The target is a 3D domain-containing protein from Gammaproteobacteria.

Target sequence: MALALAVLGTSPAHADSAATWETLEVTATSFTLAEEETKQGNIGLTAFGDQLEPGDKAIAVSRDLIRLGLTHGTKVRVEGLPGTYTVQDKMHRRWRNKIDILFAKRKRALKWGRKNIEIQYLVAGAN

Starting antibody Fv, with the heavy and light chains each numbered sequentially: VH: QVQLQQSGAELARPGASVKLSCKASGYTFTNFNINWVKQRTGQGLEWIGEIDFLDDEIYYNEKFKGKATLTADKSSSTAYMQLSSLTSEDSAVYFCTRKNVSVTKKIGESFYWGQGTLVTVSA VL: QAVVTQESALTTSPGETVTLTCRSSTGANMGKLDANWVQEKPDHLFTGLIGGTSRRIPGVPARFSGSLIGDKAALTITGAQTEDEAIYFCALDTPSGIVFGGGTKLTVL

This is the structural model for those sequences.
């Protein structure tokens, strides 16, 4: 009876065993909410409708990356940063192969600068 | 090998239109954007516009809106640029280019140029 | 409209290191823009060298490198060769499109 219960067919195995971390090299810049001065209304409101706060582990992604699978809510590990980030915004449509990382403080964002780095993003399973 | 093969030289009268072509080979045409660039003698390079196959949008330099019309035929892997209401200022060499910013480790940076098409507008 | 400024001409000698620069007149944050470098040789032969500010295009000789130096993008040729005599254009990818510099004529004597 163990085979039918534990391993086989009736379970939604795709939810657990099919999720994988994919690796991608990107150009990474950073931003703070203080630097969004062109938005007079609701600072931190993203194109996906999320409200960002200082200290959130959030990234914006270029549109080509969204089509590659970095969609709203996708979990991302960033080379050189601790923890797991979440895709919560999109960058301007001209950009390709880029992410923009939210930092709480401007000094840290300036020190990050611009880097070509590796990221890992979590992809829900599919054939 | 990636190639952008452009159509031959054009001689046109003021007020006419010409349609230039750029046939791509050696890659999947719709995976990369096509840009058009103008070079007048002694004037450097000007970006005209871009066909973005990710969303089927066309972006123009404001200076060339109404002058240039960009289209593509995906089935023949060919991009086109039509120049309308020609004047002597449209006399130039026109290039199609394909630029890639790497999306994966396996697809490197690229910036391919066609050989150019000379357009001469003479009264 | 942004203006992209390059040196109009530079002269170097074989074996020397030479650096070409590229700056936006609008004071755009060069760290957020992509700079690309293209070589033009006679009869409109254009060859891409650098994309994404610092990424050498495959097949381009290793003596070519791209970087940021302060508020400028830079193309460095380490150990210039006589065949490097050409015109070098900087192309900035901006949110509104591509902006070309005026080109730098490099003479190698």
């Amino acid at each position: 009876m163990a085979l039918a219960l534990a391993v086989l067919g009736t379970s939604p195995a795709h939810a657990d065993s099919a999720a994988t971390w994919e690796t991608l090299e990107v150009t990474a810049t950073s931003f703070t909410l203080a630097e969004e001065e062109t938005k007079q209304g609701n600072i931190g409101l993203t194109a996906f409708g999320d409200q960002l706060e200082p200290g959130d582990k959030a990234i914006a992604v270029s549109r080509d990356l969204i089509r590659l699978g970095l969609t709203h809510g996708t979990k991302v590990r960033v080379e050189g940063l601790p923890g797991t980030y979440t895709v919560q915004d999109k960058m301007h449509r001209r950009w390709r192969n880029k992410i923009d990382i939210l930092f709480a403080k401007r000094k840290r964002a300036l020190k990050w600068g611009r880097k070509n780095i590796e990221i890992q993003y979590l992809v829900a399973g599919a054939n | 090998q990636v190639q952008l093969q452009q159509s031959g030289a054009e001689l046109a009268r003021p007020g006419a239109s010409v349609k230039l072509s750029c046939k791509a080979s050696g890659y999947t045409f719709t995976n990369f954007n096509i840009n058009w660039v103008k070079q007048r003698t002694g004037q450097g390079l000007e970006w005209i516009g871009e066909i973005d196959f990710l969303d089927d949008e066309i972006y123009y330099n404001e200076k060339f809106k109404g002058k240039a019309t960009l289209t593509a035929d995906k089935s023949s892997s060919t991009a086109y640029m039509q120049l309308s209401s020609l004047t002597s200022e449209d006399s130039a060499v026109y290039f199609c280019t394909r630029k890639n910013v790497s999306v994966t480790k396996k697809i490197g940076e690229s910036f391919y140029w066609g050989q150019g098409t000379l357009v001469t507008v003479s009264a | 409209q942004a203006v992209v400024t390059q040196e109009s001409a530079l002269t170097t000698s074989p074996g020397e290191t030479v650096t070409l620069t590229c700056r936006s007149s609008t004071g755009a944050n060069m760290g957020k823009l992509d700079a690309n470098w293209v070589q033009e040789k006679p009869d409109h032969l254009f060859t891409g060298l650098i994309g994404g500010t610092s990424r050498r295009i495959p097949g381009v000789p290793a003596r070519f490198s791209g970087s940021l130096i302060g508020d400028k993008a830079a193309l460095t040729i380490t150990g210039a060769q006589t065949e490097d005599e050409a015109i070098y254009f900087c192309a900035l990818d901006t949110p509104s499109g591509i902006v070309f510099g005026g080109g730098t004529k490099l003479t190698v004597l």

All the structures and binding outcomes here come from computational prediction, and none has been measured.

## Candidate 1: light 95

We begin in light CDR3, changing P to I at position 95, and the edit is predicted to weaken binding. The proline rests against target H92 and W95, while with isoleucine the complex has no reliable pose. Both side chains are nonpolar, so what matters may be proline's ring, which restrains the backbone and fits well against aromatic residues.

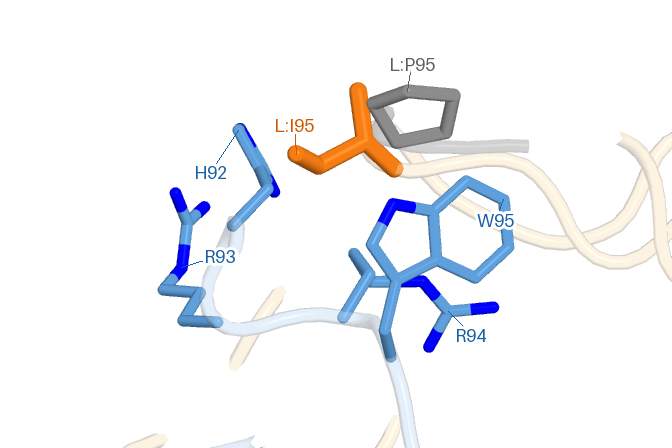
Light P to I at position 95, overlaid on the earlier pose near target H92, R93, R94 and W95, with the old side chain gray, the new one orange and target residues blue. Dashes in these pictures mark polar contacts in a single prediction; the text counts only contacts that most of the models share.

## Candidate 2: heavy 104

In heavy CDR3 we change T to A at position 104. This candidate comes out behind the starting design in the prediction. The threonine only grazes target L24, yet the alanine variant cannot be placed with confidence. So faint a contact does not explain the result, though threonine may help shape the loop.

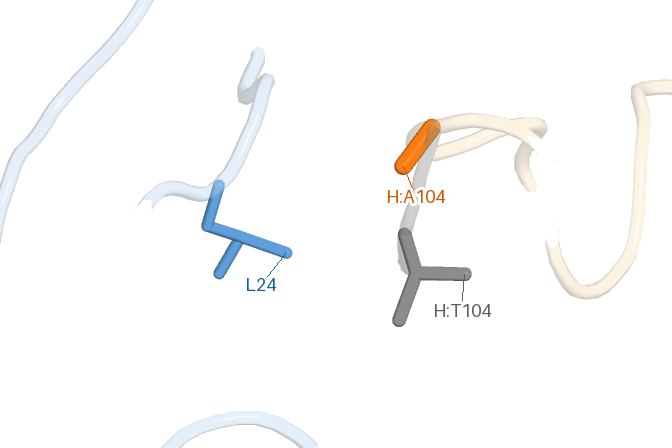
Heavy T to A at position 104, overlaid on the earlier pose beside target L24.

## Candidate 3: heavy 55 and light 55

Here each CDR2 takes an edit: heavy D to M at position 55 and light R to N at position 55. The pair is predicted to destabilize the complex. Heavy D55 forms a salt bridge with target R63, and light R55 hydrogen-bonds to target T27. The variant has no dependable pose. Methionine lacks the charge and asparagine has less reach, so either could be responsible.

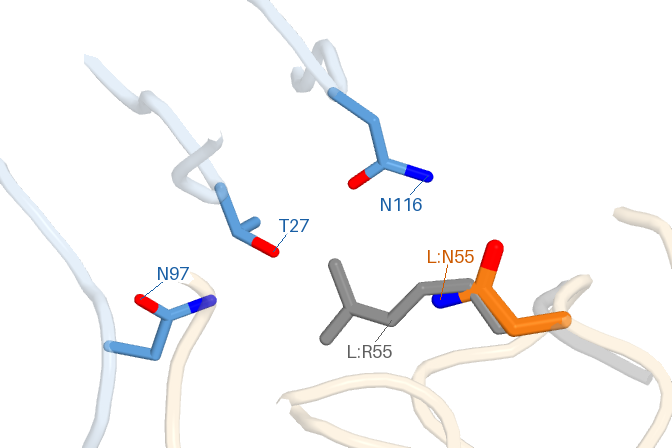
Light R to N at position 55, overlaid on the earlier pose near target T27, N97 and N116.

## Candidate 4: light 31

Next is G to P at position 31, in light CDR1. The edit is predicted to strengthen binding greatly. Proline keeps glycine's backbone hydrogen bond to target R114, and neighboring light K32 now packs against target T29. Meanwhile heavy V101 loses its packing against target R96 and N97, and heavy S102 its backbone bond to N97.

That exchange hardly explains so large a gain. Glycine is flexible and proline constrained, so the edit may hold the loop in a shape suited to binding. This becomes the working design.

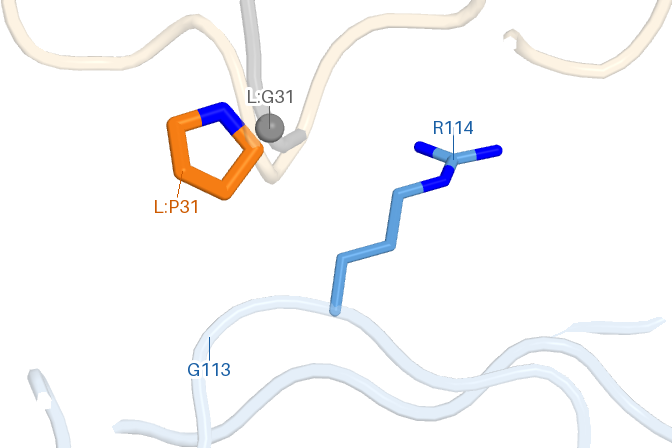
Light G to P at position 31, with target G113 and R114.

## Candidate 5: heavy 102, light 32 and 95

We combine heavy S to E at position 102, light K to D at position 32 and light P to T at position 95. The prediction puts this candidate far behind the working design.

No trustworthy pose emerges, so we reason from the old contacts. Light K32 makes a salt bridge with target D100, packs against T29, and hydrogen-bonds with S30 and K98 through backbone atoms. Aspartate would put like charges together there. Heavy S102 lies near another acid, target D64, which glutamate might repel, and the proline beside target H92 and W95 is gone too. Any of these could contribute.

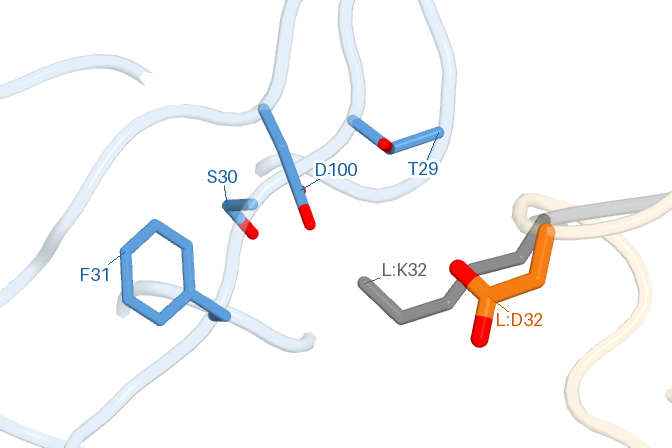
Light K to D at position 32, overlaid on the earlier pose near target T29, S30, F31 and D100.

## Candidate 6: light 32 and 95

Now the light chain takes K to T at position 32 and P to Q at position 95. Predicted binding weakens sharply, and the pose is again uncertain. Threonine is neutral and short, so it cannot replace lysine's salt bridge to target D100, while glutamine lacks the ring that meets target H92 and W95. Charge reversal is evidently not needed for a large loss, although we cannot separate these edits.

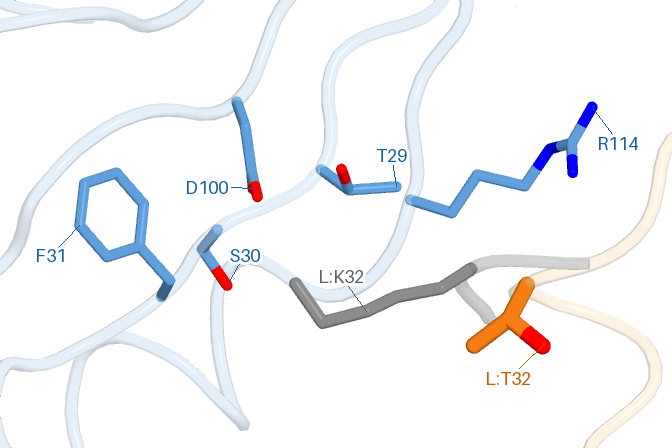
Light K to T at position 32, with target T29, S30, F31, D100 and R114.

## Candidate 7: light 98

We change I to T at position 98, in light CDR3, and the complex is predicted to be much less stable. Isoleucine only brushes target R94, whereas threonine's hydroxyl can hydrogen-bond to it, and that bond appears. But the pose shifts, and light P31 loses its backbone bond to target R114. In this setting, the local gain seems to cost the wider fit.

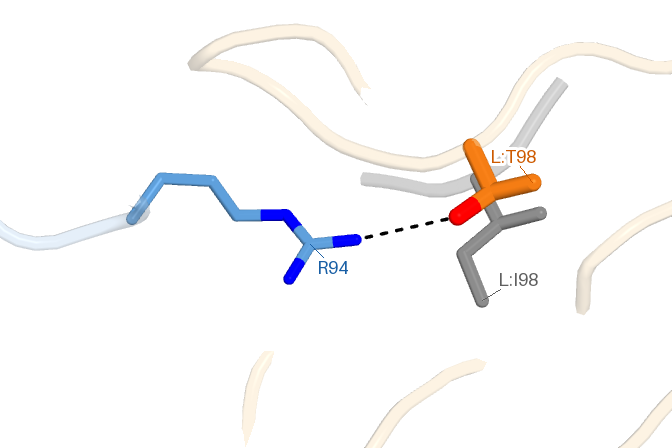
Light I to T at position 98, with target R94.

## Candidate 8: heavy 103 and 107

Heavy CDR3 takes V to I at position 103 and I to E at position 107. Together they come out ahead in the prediction. Valine makes only a glancing contact with target L68, while the longer isoleucine packs against D64 in the same helical region. Heavy N100 also gains packing against target R96, and heavy K105 against target L24.

Position 107 has no consistent contact before or after, so glutamate may act through loop shape or by complementing this arginine-rich site. Neither edit is tested alone, and both enter the working design.

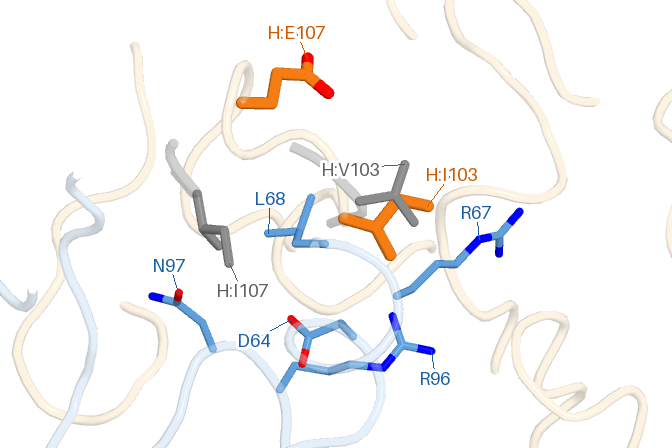
Heavy V to I at position 103 and I to E at position 107, with target D64, R67, L68, R96 and N97.

## Candidate 9: light 34, 52 and 94

Each light CDR changes: D to Q at position 34, G to Q at position 52 and T to N at position 94. These edits are predicted to destabilize the complex severely, and its arrangement is left unresolved. Light D34 forms salt bridges with target K98 and R114, which neutral glutamine cannot make. Light G52 and T94 use backbone hydrogen bonds, to target R114 and R94 respectively, and new side chains might disturb their geometry. The lost charge is a plausible cause, but this candidate does not isolate it.

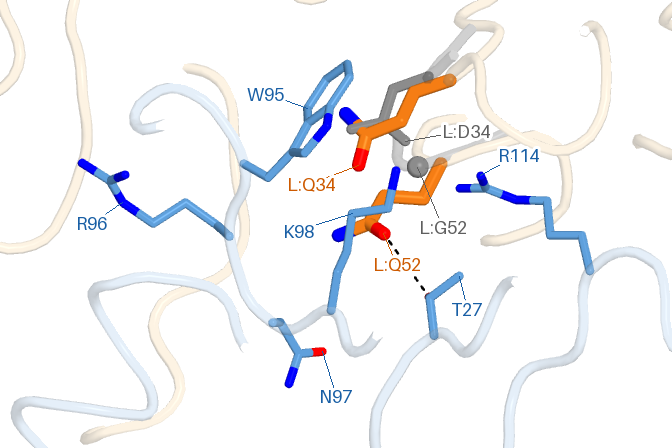
Light D to Q at position 34 and G to Q at position 52, with target T27, W95, R96, N97, K98 and R114.

## Candidate 10: heavy 52 and 102, light 98

We make heavy D to M at position 52, heavy S to I at position 102 and light I to T at position 98. The combination is predicted to strengthen binding.

Heavy position 52, in CDR2, trades salt bridges with target R63 and R96 for packing against R93 and R94. Arginine has a hydrocarbon stem, and flexible methionine can lie along it. Heavy I102 finds a nonpolar partner in target L68, where serine had no lasting contact, and light T98 hydrogen-bonds to target R94.

Around them, heavy E57 gains a salt bridge with target R93, heavy Y59 packs against R94 and heavy I103 against N97. The packing that heavy N100 and K105 had gained disappears, as does the salt bridge from light D93 to target R94.

The threonine edit fell far behind on its own in candidate 7, so its effect may depend on its surroundings, or the other edits may outweigh it. All three are carried into the working design.

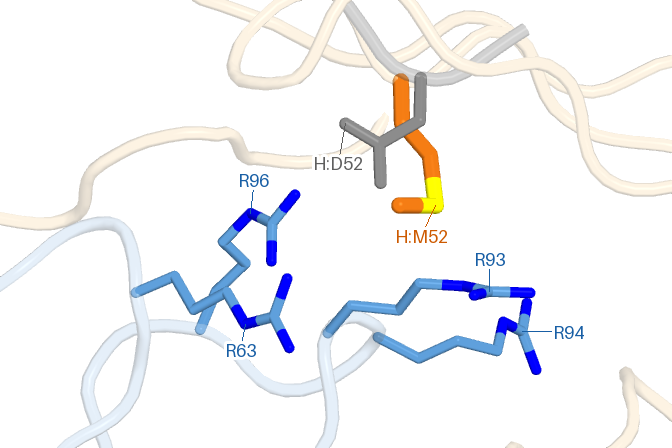
Heavy D to M at position 52, with target R63, R93, R94 and R96.

## Candidate 11: light 52 and 98

In the light chain we change G to Y at position 52 and T back to I at position 98. This candidate falls behind in the prediction. Tyrosine keeps the backbone bond to target R114, hydrogen-bonds to the backbone of R96 and packs against N97. Light R55 also reaches target N97, and light D93 recovers its salt bridge with target R94.

However, position 98 loses its hydrogen bond to target R94, and light T53 loses one to target R114. Those bonds may matter more than the gains, or the ring may strain the loop. Added contacts alone do not ensure a better prediction.

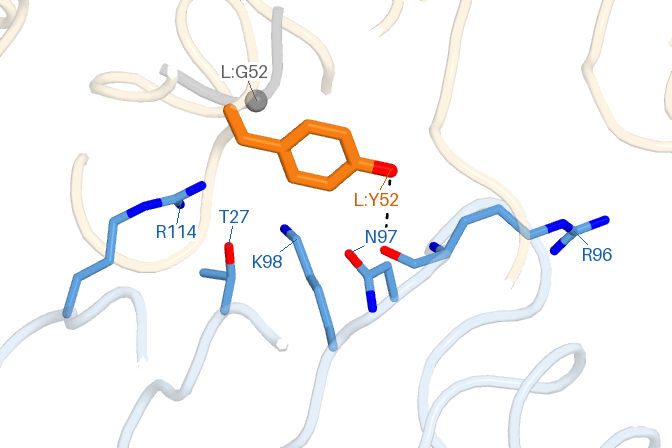
Light G to Y at position 52, with target T27, R96, N97, K98 and R114.

## Candidate 12: heavy 102, light 31 and 93

The edits are heavy I to V at position 102, light P to Y at position 31 and light D to S at position 93. Binding is predicted to weaken. The shorter valine no longer packs against target L68. Tyrosine keeps the backbone bond to target R114 and packs against L110, G113 and R114, but light K32 loses its salt bridge to target D100. Heavy L54 also loses its packing against target R63, while light position 93 stays at the fringe of target R94 and W95.

The result fits a need for reach at heavy 102 and rigidity at light 31, without proving either.

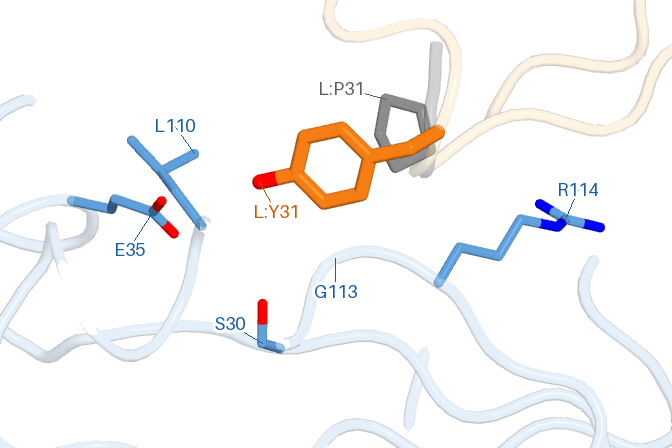
Light P to Y at position 31, with target S30, E35, L110, G113 and R114.

## Candidate 13: light 34

We change D to N at position 34, in light CDR1, and predicted binding weakens dramatically. Asparagine is almost the same size but has no charge. The salt bridges to target K98 and R114 give way to a hydrogen bond with R114, and heavy L54 loses its packing against target R63. Together with the glutamine in candidate 9, this strongly suggests that the position needs a negative charge.

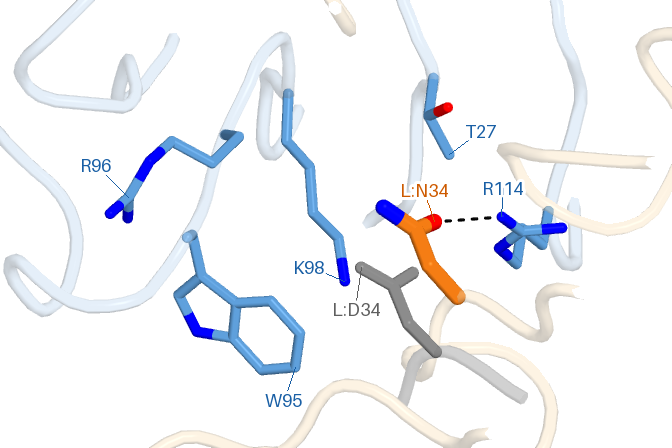
Light D to N at position 34, with target T27, W95, R96, K98 and R114.

## Candidate 14: heavy 59 and 100

The heavy chain takes Y to P at position 59 and N to S at position 100. The prediction is about level with the working design, which we keep. Tyrosine packs against target R93 and R94, whereas proline just skims R93. Position 100 is marginal to target R96 either way, and heavy L54 loses packing against target R63 and D64. These contacts seem dispensable here, unless the edits offset each other.

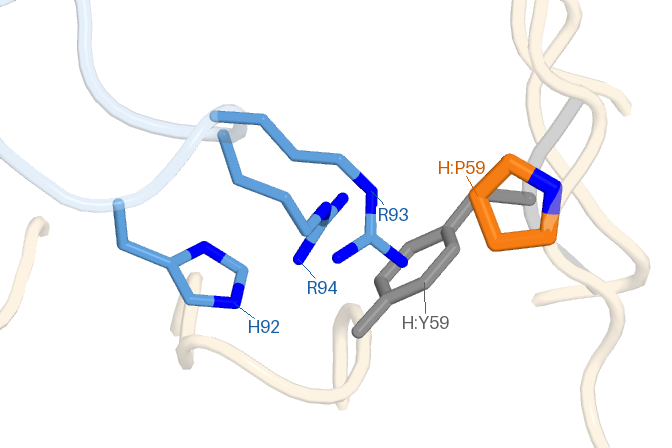
Heavy Y to P at position 59, with target H92, R93 and R94.

## Candidate 15: heavy 33 and 54

We make N to W at position 33, in heavy CDR1, and L to W at position 54, in heavy CDR2. The pair comes out far behind in the prediction. Heavy N33 has little contact with target R96, while heavy L54 nestles among target R63, D64, R67 and R96 and makes a backbone hydrogen bond to R67. The variant has no convincing pose, perhaps because the large rings crowd this surface.

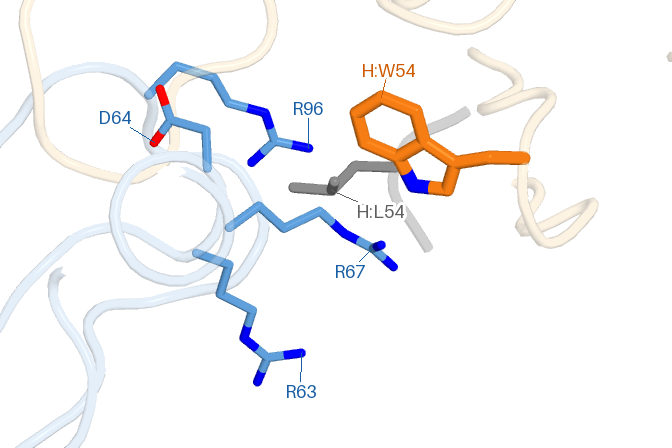
Heavy L to W at position 54, overlaid on the earlier pose near target R63, D64, R67 and R96.

## Candidate 16: heavy 54

Now we make heavy L to W at position 54 by itself. It is predicted to destabilize the complex, though less than the pair does. Tryptophan packs against target R63 and R67 but loses D64, R96 and the backbone bond to R67. Light R55 gains a hydrogen bond to target N97. Leucine appears to fit better than the broad, flat ring, and the comparison suggests that heavy W33 adds a penalty of its own in the pair.

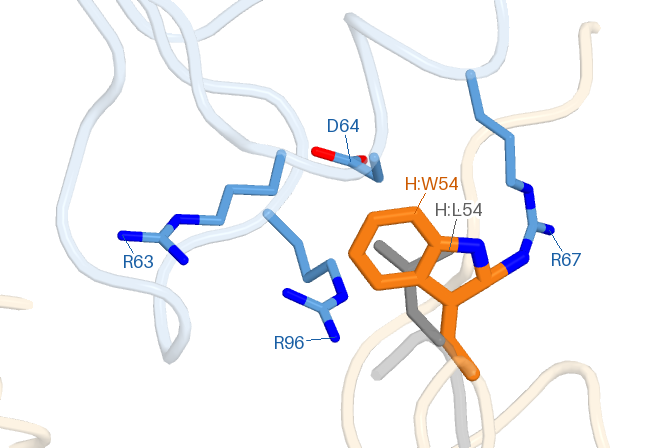
Heavy L to W at position 54, with target R63, D64, R67 and R96.

## The resulting design

The best design overall is candidate 10, which comes out far ahead of the start in the prediction and has a confidently modelled interface. It carries heavy M52, I102, I103 and E107, with light P31 and T98.

Final sequence: VH: QVQLQQSGAELARPGASVKLSCKASGYTFTNFNINWVKQRTGQGLEWIGEIMFLDDEIYYNEKFKGKATLTADKSSSTAYMQLSSLTSEDSAVYFCTRKNVIITKKEGESFYWGQGTLVTVSA VL: QAVVTQESALTTSPGETVTLTCRSSTGANMPKLDANWVQEKPDHLFTGLIGGTSRRIPGVPARFSGSLIGDKAALTITGAQTEDEAIYFCALDTPSGTVFGGGTKLTVL

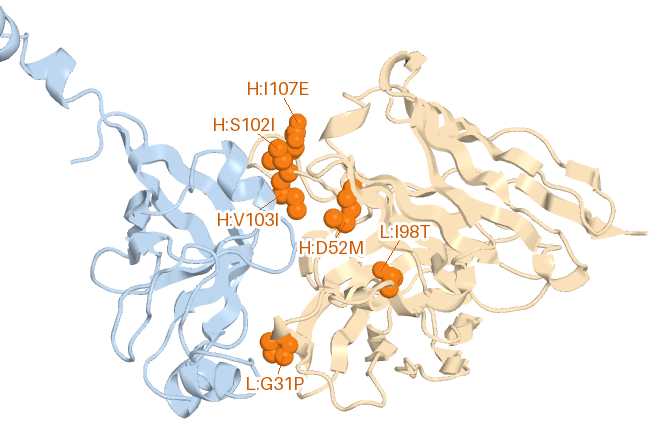
The whole final complex, with the target pale blue, the binder pale orange and side chains that differ from the start shown as orange spheres.

## What this target wants

The predictions favor a precisely arranged light CDR1: a rigid proline at 31, a positive lysine at 32 facing target D100, and a negative aspartate at 34 meeting target K98 and R114. Single edits support the choices at 31 and 34, while the case for 32 rests on combinations. Backbone bonds from light 31, 33 and 52 also converge on target R114.

At the target loop from H92 to W95, they favor light P95 against the aromatic rings and a mix of packing and polar contacts around the arginines. Heavy M52 supplies packing, heavy E50 and E57 supply negative charge, and light T98 adds a hydrogen bond, though it comes out ahead only alongside other edits. Along the target's helical surface, they favor medium-sized nonpolar side chains, heavy L54 and I102, with I103 alongside.

The predictions argue against neutralizing light D34, replacing light K32 or P95, trimming heavy T104 to alanine, and putting tryptophan at heavy 33 or 54. They also give reason to distrust a new contact that comes at the cost of the bonds to target R114 or D100.